Designing a nanobody against Cx9C motif-containing protein 4

The target is mitochondrial Cx9C motif-containing protein 4 from Agaricomycetes fungi. The binding site spans helical surfaces and neighbouring loops.

Target sequence: MASKNSEPPCQTEACSLQSCLNKNTYSPERCDEHLKNLYLCCQKMYDDDSDGRTESTACPMPDVVKRWIKDHST

Starting nanobody: QVQLVESGGGLVQAGGSLRLSCAASGFTSSKYVAHWYRQAPGKEREWVAAIGTDGSNTHYADSVKGRFTISRDNAKNTVYLQMNSLKPEDTAVYYCNVLGLTRESGLRSYWGQGTQVTVSA

This is the structural model for those sequences.
Amino acid sequence: MASKNSEPPCQTEACSLQSCLNKNTYSPERCDEHLKNLYLCCQKMYDDDSDGRTESTACPMPDVVKRWIKDHST
Amino acid sequence: QVQLVESGGGLVQAGGSLRLSCAASGFTSSKYVAHWYRQAPGKEREWVAAIGTDGSNTHYADSVKGRFTISRDNAKNTVYLQMNSLKPEDTAVYYCNVLGLTRESGLRSYWGQGTQVTVSA
Repeated sequence: MASKNSEPPCQTEACSLQSCLNKNTYSPERCDEHLKNLYLCCQKMYDDDSDGRTESTACPMPDVVKRWIKDHST
Repeated sequence: QVQLVESGGGLVQAGGSLRLSCAASGFTSSKYVAHWYRQAPGKEREWVAAIGTDGSNTHYADSVKGRFTISRDNAKNTVYLQMNSLKPEDTAVYYCNVLGLTRESGLRSYWGQGTQVTVSA
């Protein structure tokens, strides 16, 4: 699926989500755990980024990820 | 901003062919699930075809199987619907629908504005 060499942060989680969506074209809600895993990875990436400049094509913007996790933690 | 722009519709004689395009922009990657739907006047919107994120796992409604082919070119962020052996009952507005990740909204579903296909007898 994804190559580890030159792989952007959280690409493994994004590939897992994409594989799930590919199998569940009509029922994307079956992939909610994969989406959660991706966003948790993205949040860790942003939390570890002291410079505030880390980005990944696999991840939404920091505020989107933070809001989603907050909304789905309670 | 997410934009989906369908094109390629038009008037065609029965038995003819058209190729629809759906150009997608605003996603964080080209890896999105895509569908084509259609809606004839006075009818409910009907699913036509689906294609997975990498171009594999294509699926078709029975009414179009063997005549229509969904494909994608991820370098161009474009999804296609090749429609062959068209029939008058294929007349409809055709809509592109994608489920994909954007920086601004996360994973969400988006619709294009539609393109008219008219098949004359």

All structures and outcomes here are computed, so read every change in binding as a prediction. Numbering runs sequentially along each chain, without an antibody scheme, and residues belong to the nanobody unless marked as the target's. Each candidate is compared with the parent sequence, the best design up to that point.

1. Problem: His35 in CDR1 hydrogen-bonds to the backbone of target Thr25, while Leu101 in CDR3 rests against target Tyr39 and Pro60. Do tryptophan in place of His35 and asparagine in place of Leu101 weaken the interaction? Solution: Yes, the predicted interaction weakens, and no reliable pose emerges. Added bulk or lost hydrophobic contact could be responsible.

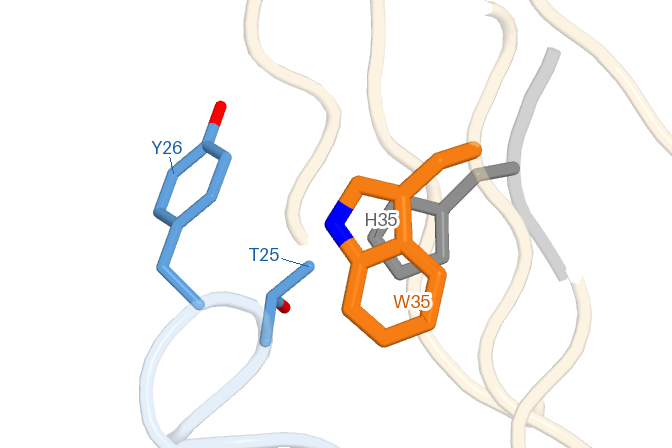
Tryptophan in place of His35 near target Thr25 and Tyr26, with the old side chain gray, the new one orange and target residues blue. Dashes in these pictures mark polar contacts in a single prediction; some don't hold up in repeat predictions, and the text doesn't count them.

2. Problem: Thr53 in CDR2 touches target Gln18, and its backbone hydrogen-bonds to target Asn22. Is tyrosine in its place an upgrade? Solution: Yes, a predicted upgrade, and it is carried forward. Tyrosine keeps both contacts and also lies against target Asn22, probably helping by covering more surface. Meanwhile, Ser56 loses its bond to that asparagine, and Leu101 shifts from target Tyr39 to target Leu38.

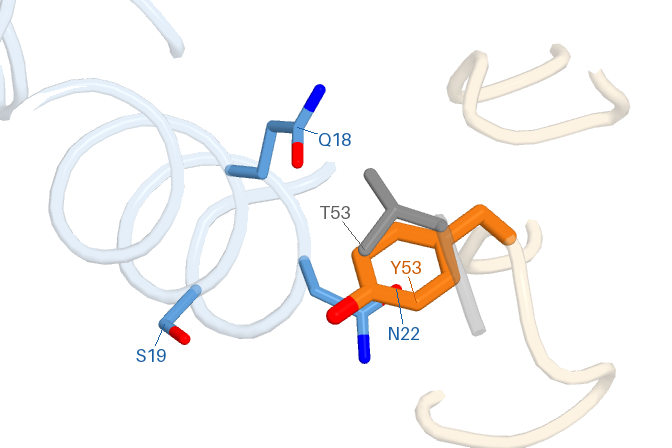
Tyrosine in place of Thr53, with target Gln18, Ser19 and Asn22.

3. Problem: Gly106 in CDR3 grazes target Tyr39, Pro60 and Val64. How does serine in its place affect the thermodynamic favourability of binding? Solution: Computed favourability drops sharply, with no dependable pose. The loop may need glycine's small size or backbone freedom.

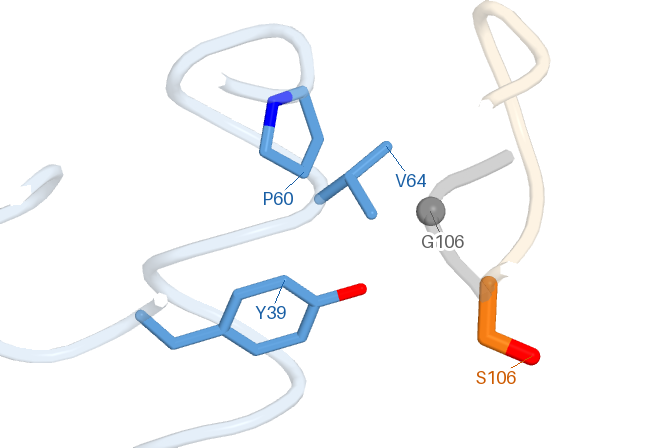
Serine in place of Gly106, with target Tyr39, Pro60 and Val64.

4. Problem: His35 hydrogen-bonds to the backbone of target Thr25. Does the candidate with tyrosine in its place lose affinity? Solution: No, it gains predicted affinity and becomes the parent sequence. Tyrosine keeps the bond and also presses against that threonine, suggesting that its longer reach suits the gap.

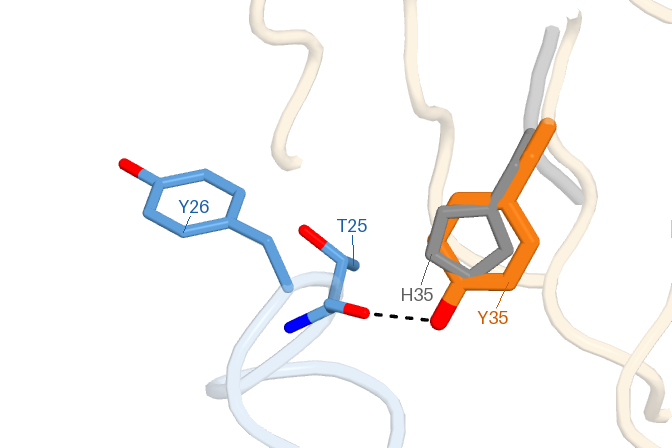
Tyrosine in place of His35, with target Thr25 and Tyr26.

5. Problem: Arg103 in CDR3 hydrogen-bonds to the backbones of target Ser56 and Cys59, and meets target Met61 through packing and a backbone bond. Glu104 skims target Met61 and Val64. Do leucine in place of Arg103 and methionine in place of Glu104 weaken the interaction? Solution: Yes, greatly, in the model. Leucine touches target Thr57 but retains only the backbone bond to target Met61, while the new methionine stays peripheral. Losing arginine's hydrogen bonds is a likely cause, though the substitutions are not separated.

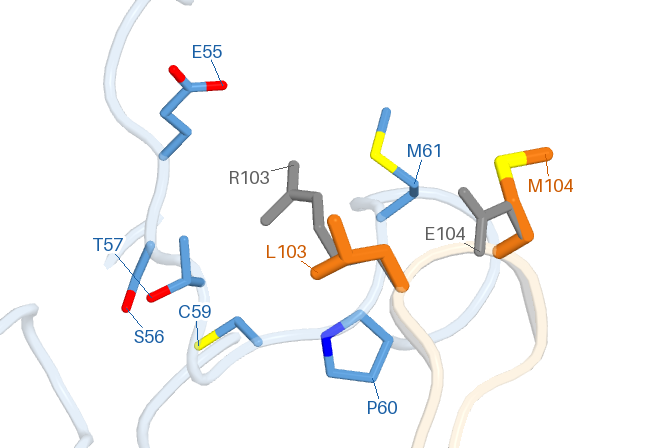
Leucine and methionine in place of Arg103 and Glu104, with the target loop from Glu55 to Met61.

6. Problem: His59 in CDR2 rests on and hydrogen-bonds to target Tyr26, and Ser105 in CDR3 brushes target Val64. Is methionine in place of each an upgrade? Solution: No, more of a predicted sidegrade, so the parent sequence stays. Met59 keeps the packing and Met105 remains marginal, hinting that the hydrogen bond is dispensable.

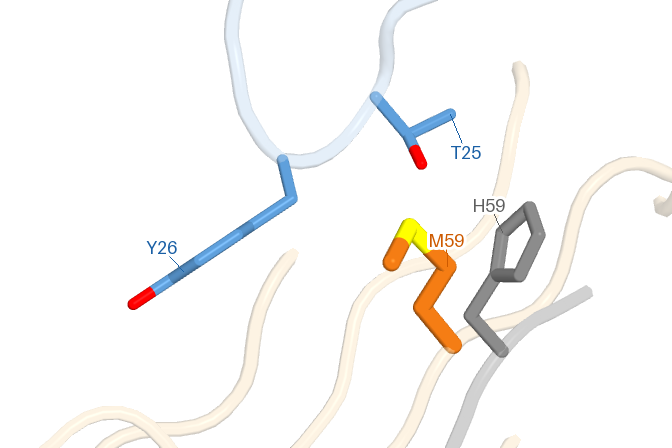
Methionine in place of His59, with target Thr25 and Tyr26.

7. Problem: Lys31 in CDR1 lies against target Gln18. How does threonine in its place affect the favourability of binding? Solution: It goes down in the prediction. Threonine hardly reaches the glutamine, and Asn57 loses a hydrogen bond to the backbone of target Asn22. Lysine's length may matter.

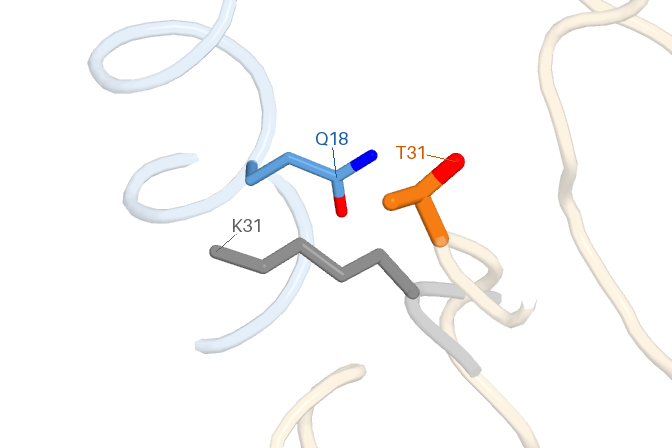
Threonine in place of Lys31, with target Gln18.

8. Problem: Tyr35 sits against target Thr25 and bonds to its backbone. Does the candidate with leucine in its place lose affinity? Solution: Yes, predicted affinity is lost. Leucine meets target Tyr26 and Ala50 meets target Thr25, but Asp54 and Asn57 lose their bonds to target Asn22. Leucine's side chain cannot replace tyrosine's hydrogen bond, which probably contributes.

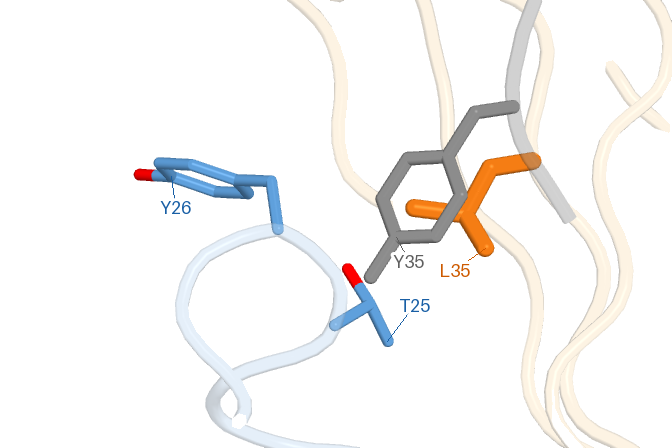
Leucine in place of Tyr35, with target Thr25 and Tyr26.

9. Problem: Asp54 in CDR2 hydrogen-bonds to target Asn22. Does tyrosine in its place weaken the interaction? Solution: Yes, the modelled interaction is far weaker, and the pose is uncertain. A large ring is probably a poor stand-in for a compact hydrogen-bond acceptor.

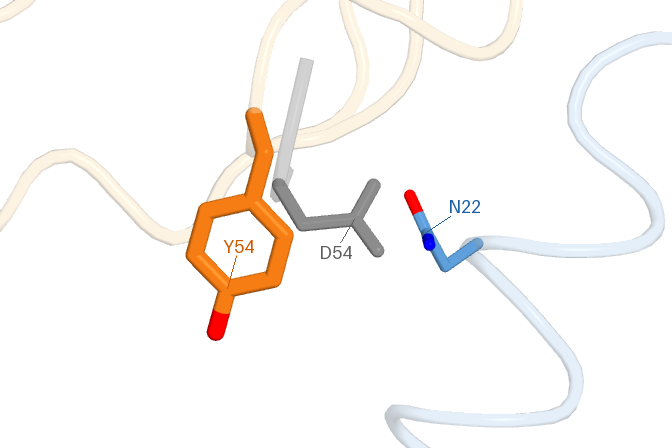
Tyrosine in place of Asp54, with target Asn22.

10. Problem: Gly100 and Ser109 in CDR3 have no consistent contact with the target. Are leucine in place of Gly100 and arginine in place of Ser109 an upgrade? Solution: Yes, a large predicted upgrade, and both are kept. Leu100 still has no regular partner, and Arg109 only grazes target Pro28. Elsewhere, target Thr25 gains packing from Ala50 and a hydrogen bond from Asn57's backbone. Direct contacts explain little, though either substitution might steady the loop.

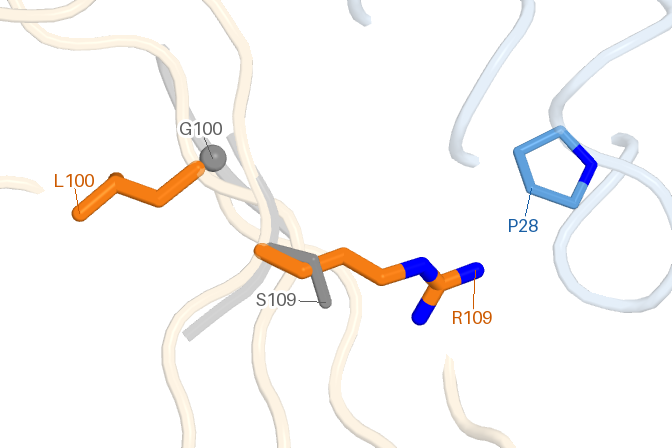
Leucine and arginine in place of Gly100 and Ser109, with target Pro28.

11. Problem: Ala50 in CDR2 rests on target Thr25, and Gly106 skims target Tyr39, Pro60 and Val64. How do arginine in place of Ala50 and methionine in place of Gly106 affect the favourability of binding? Solution: Predicted favourability falls steeply, leaving no trustworthy pose. Either long side chain could crowd the interface.

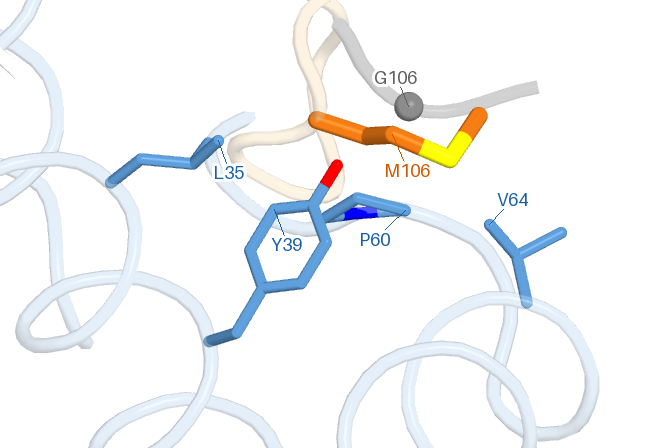
Methionine in place of Gly106, overlaid on the parent's pose, with target Tyr39, Pro60 and Val64.

12. Problem: Tyr35 bonds to the backbone of target Thr25. Does the candidate with histidine back in its place lose affinity? Solution: Yes, computed affinity falls. Histidine makes the same bond, and framework Trp47 gains contact with target Tyr26, so the contacts do not explain the loss.

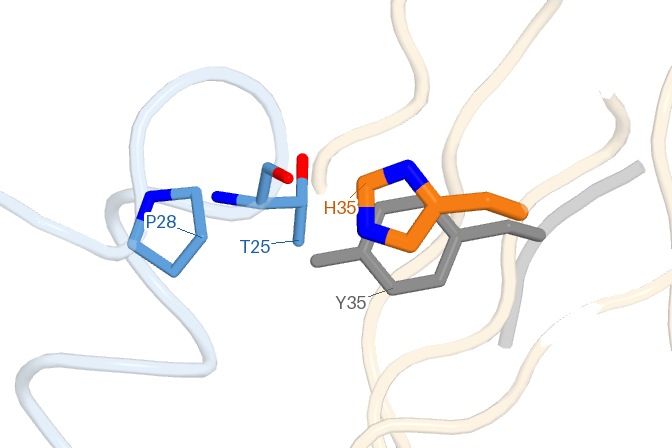
Histidine in place of Tyr35, with target Thr25 and Pro28.

13. Problem: Asp54 hydrogen-bonds to target Asn22. Does lysine in its place weaken the interaction? Solution: Yes, it is predicted to weaken severely. Lysine scarcely meets the asparagine, and Asn57 loses its bond to target Thr25, although Trp47 picks up target Tyr26. As with tyrosine here, losing a short acceptor is the likely cost.

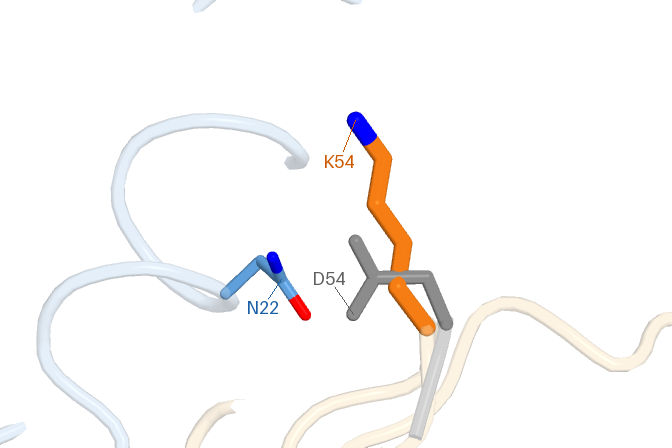
Lysine in place of Asp54, with target Asn22.

14. Problem: Thr102 in CDR3 brushes target Pro60, and Gly106 lightly touches target Tyr39, Pro60 and Val64. Are leucine in place of Thr102 and asparagine in place of Gly106 an upgrade? Solution: No, a major predicted downgrade, without a reliable pose. This fits a need for glycine, though Leu102 may contribute.

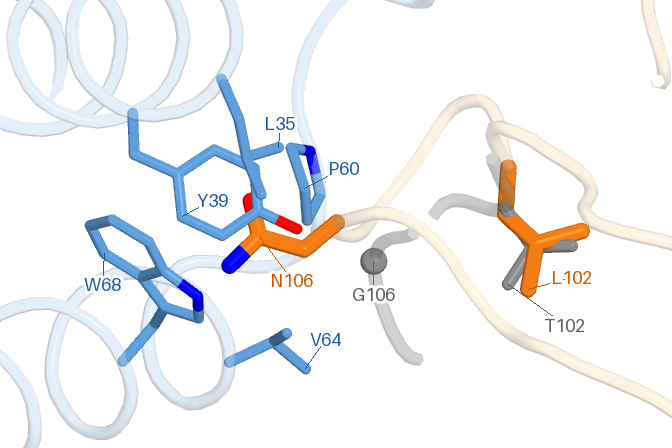
Leucine and asparagine in place of Thr102 and Gly106, overlaid on the parent's pose, with target Tyr39, Pro60 and Val64.

15. Problem: Leu99 in CDR3 sits on target Pro28. Arg103 forms a salt bridge with target Glu55 and bonds to the backbones of target Ser56, Cys59 and Met61. How do histidine in place of Leu99 and aspartate in place of Arg103 affect the favourability of binding? Solution: It plunges in the model, and no convincing pose forms. Aspartate could repel target Glu55, and histidine may suit the nonpolar proline poorly.

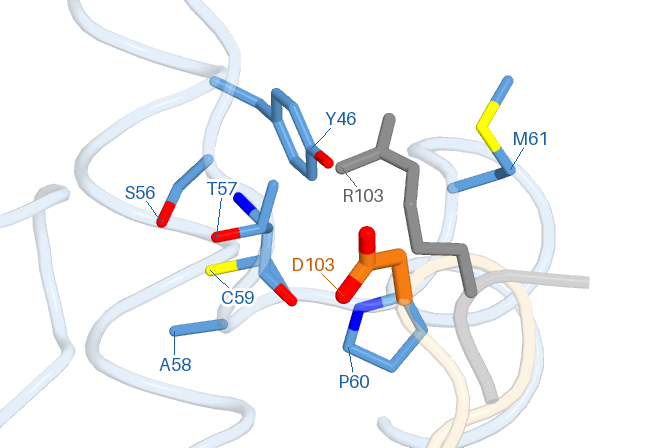
Aspartate in place of Arg103, overlaid on the parent's pose, with target Ser56, Cys59 and Met61.

16. Problem: Leu107 in CDR3 nestles against target Leu21 and Leu35, and its backbone bonds to target Tyr39. Does the candidate with phenylalanine in its place lose affinity? Solution: Yes, much predicted affinity is lost. Those contacts persist and Lys31 settles against target Gln18, so contacts alone give no explanation. The rigid ring may fit less comfortably.

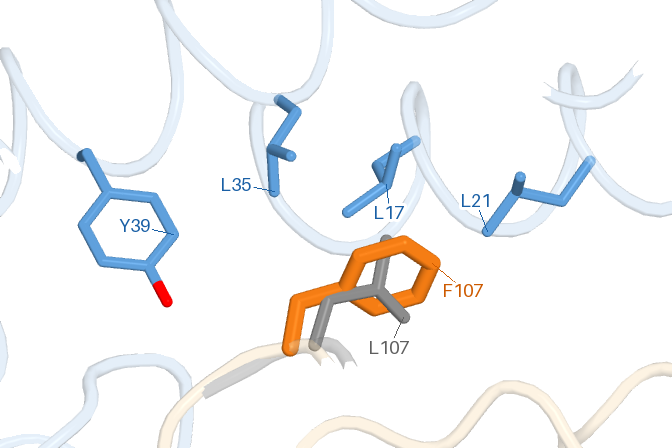
Phenylalanine in place of Leu107, with target Leu21, Leu35 and Tyr39.

17. Problem: In the current parent sequence, Lys31 only grazes target Gln18. Does histidine in its place weaken the interaction? Solution: Yes, the computed interaction weakens. Histidine makes similarly faint contact and Trp47 gains target Tyr26, leaving the cause unclear.

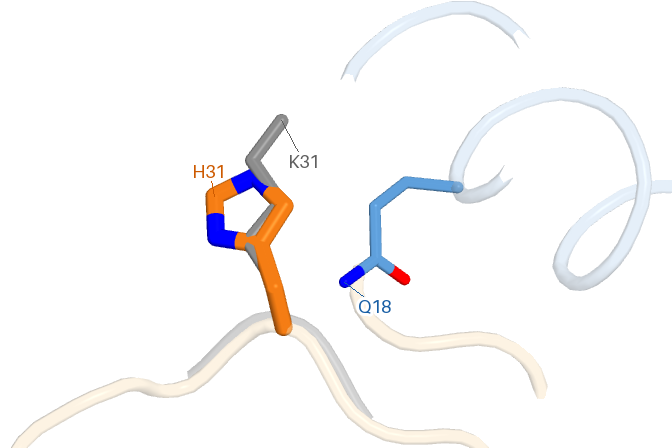
Histidine in place of Lys31, with target Gln18.

18. Problem: Ala50 touches target Thr25, while Leu107 engages target Leu21, Leu35 and Tyr39. Are glutamate in place of Ala50 and tyrosine in place of Leu107 an upgrade? Solution: No, a large predicted downgrade, with no dependable pose. A buried charge at 50 or an oversized ring at 107 could account for it.

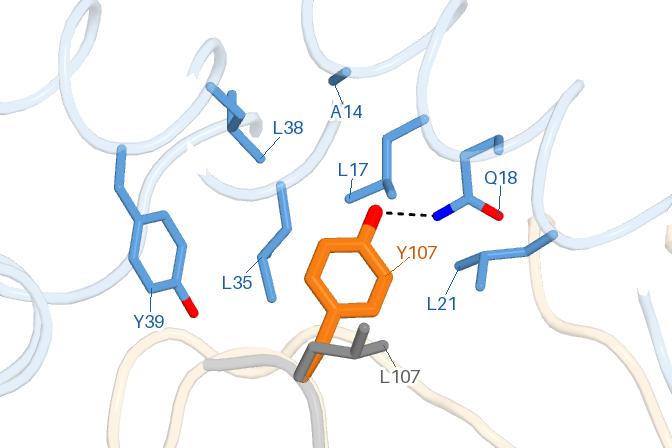
Tyrosine in place of Leu107, with target Leu21, Leu35 and Tyr39.

The best design is candidate 10, which is predicted to bind far better than the start and has a confidently modelled interface. It carries tyrosine in place of both His35 and Thr53, leucine in place of Gly100 and arginine in place of Ser109.

Final nanobody: QVQLVESGGGLVQAGGSLRLSCAASGFTSSKYVAYWYRQAPGKEREWVAAIGYDGSNTHYADSVKGRFTISRDNAKNTVYLQMNSLKPEDTAVYYCNVLLLTRESGLRRYWGQGTQVTVSA

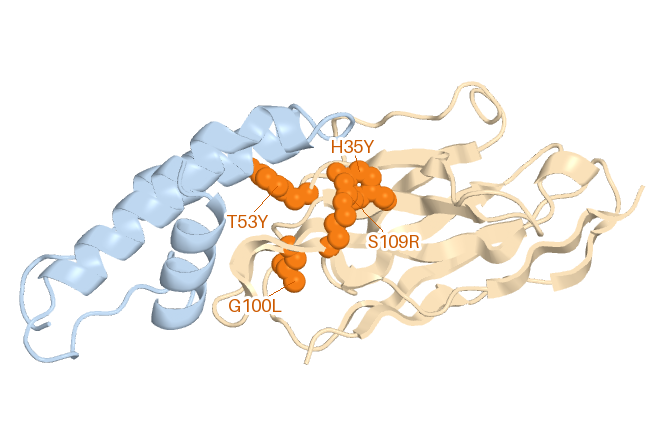
The final complex, with the target pale blue, the nanobody pale orange and side chains that differ from the start as orange spheres.

What does this target want? Around target Gln18, Asn22 and Thr25, the predictions favour tyrosines at nanobody positions 35 and 53 and a short acceptor, aspartate, at 54, supported by hydrogen bonds from Asn57. Against the target loop from Glu55 to Met61, they favour Arg103, which offers both positive charge and hydrogen-bond donors.

Nonpolar packing comes from Val33, Ala50, Leu99 and Leu107, with leucine strongly preferred to phenylalanine at 107. Leu100 and Arg109 are favoured as a pair despite little direct contact, while position 59 appears to tolerate methionine against target Tyr26.

The predictions argue against adding a side chain at Gly106, replacing Asp54 with tyrosine or lysine, and trading Lys31 for threonine or histidine. Large charged residues at 50 and the loss of Arg103 also look best avoided, although that evidence comes only from paired substitutions.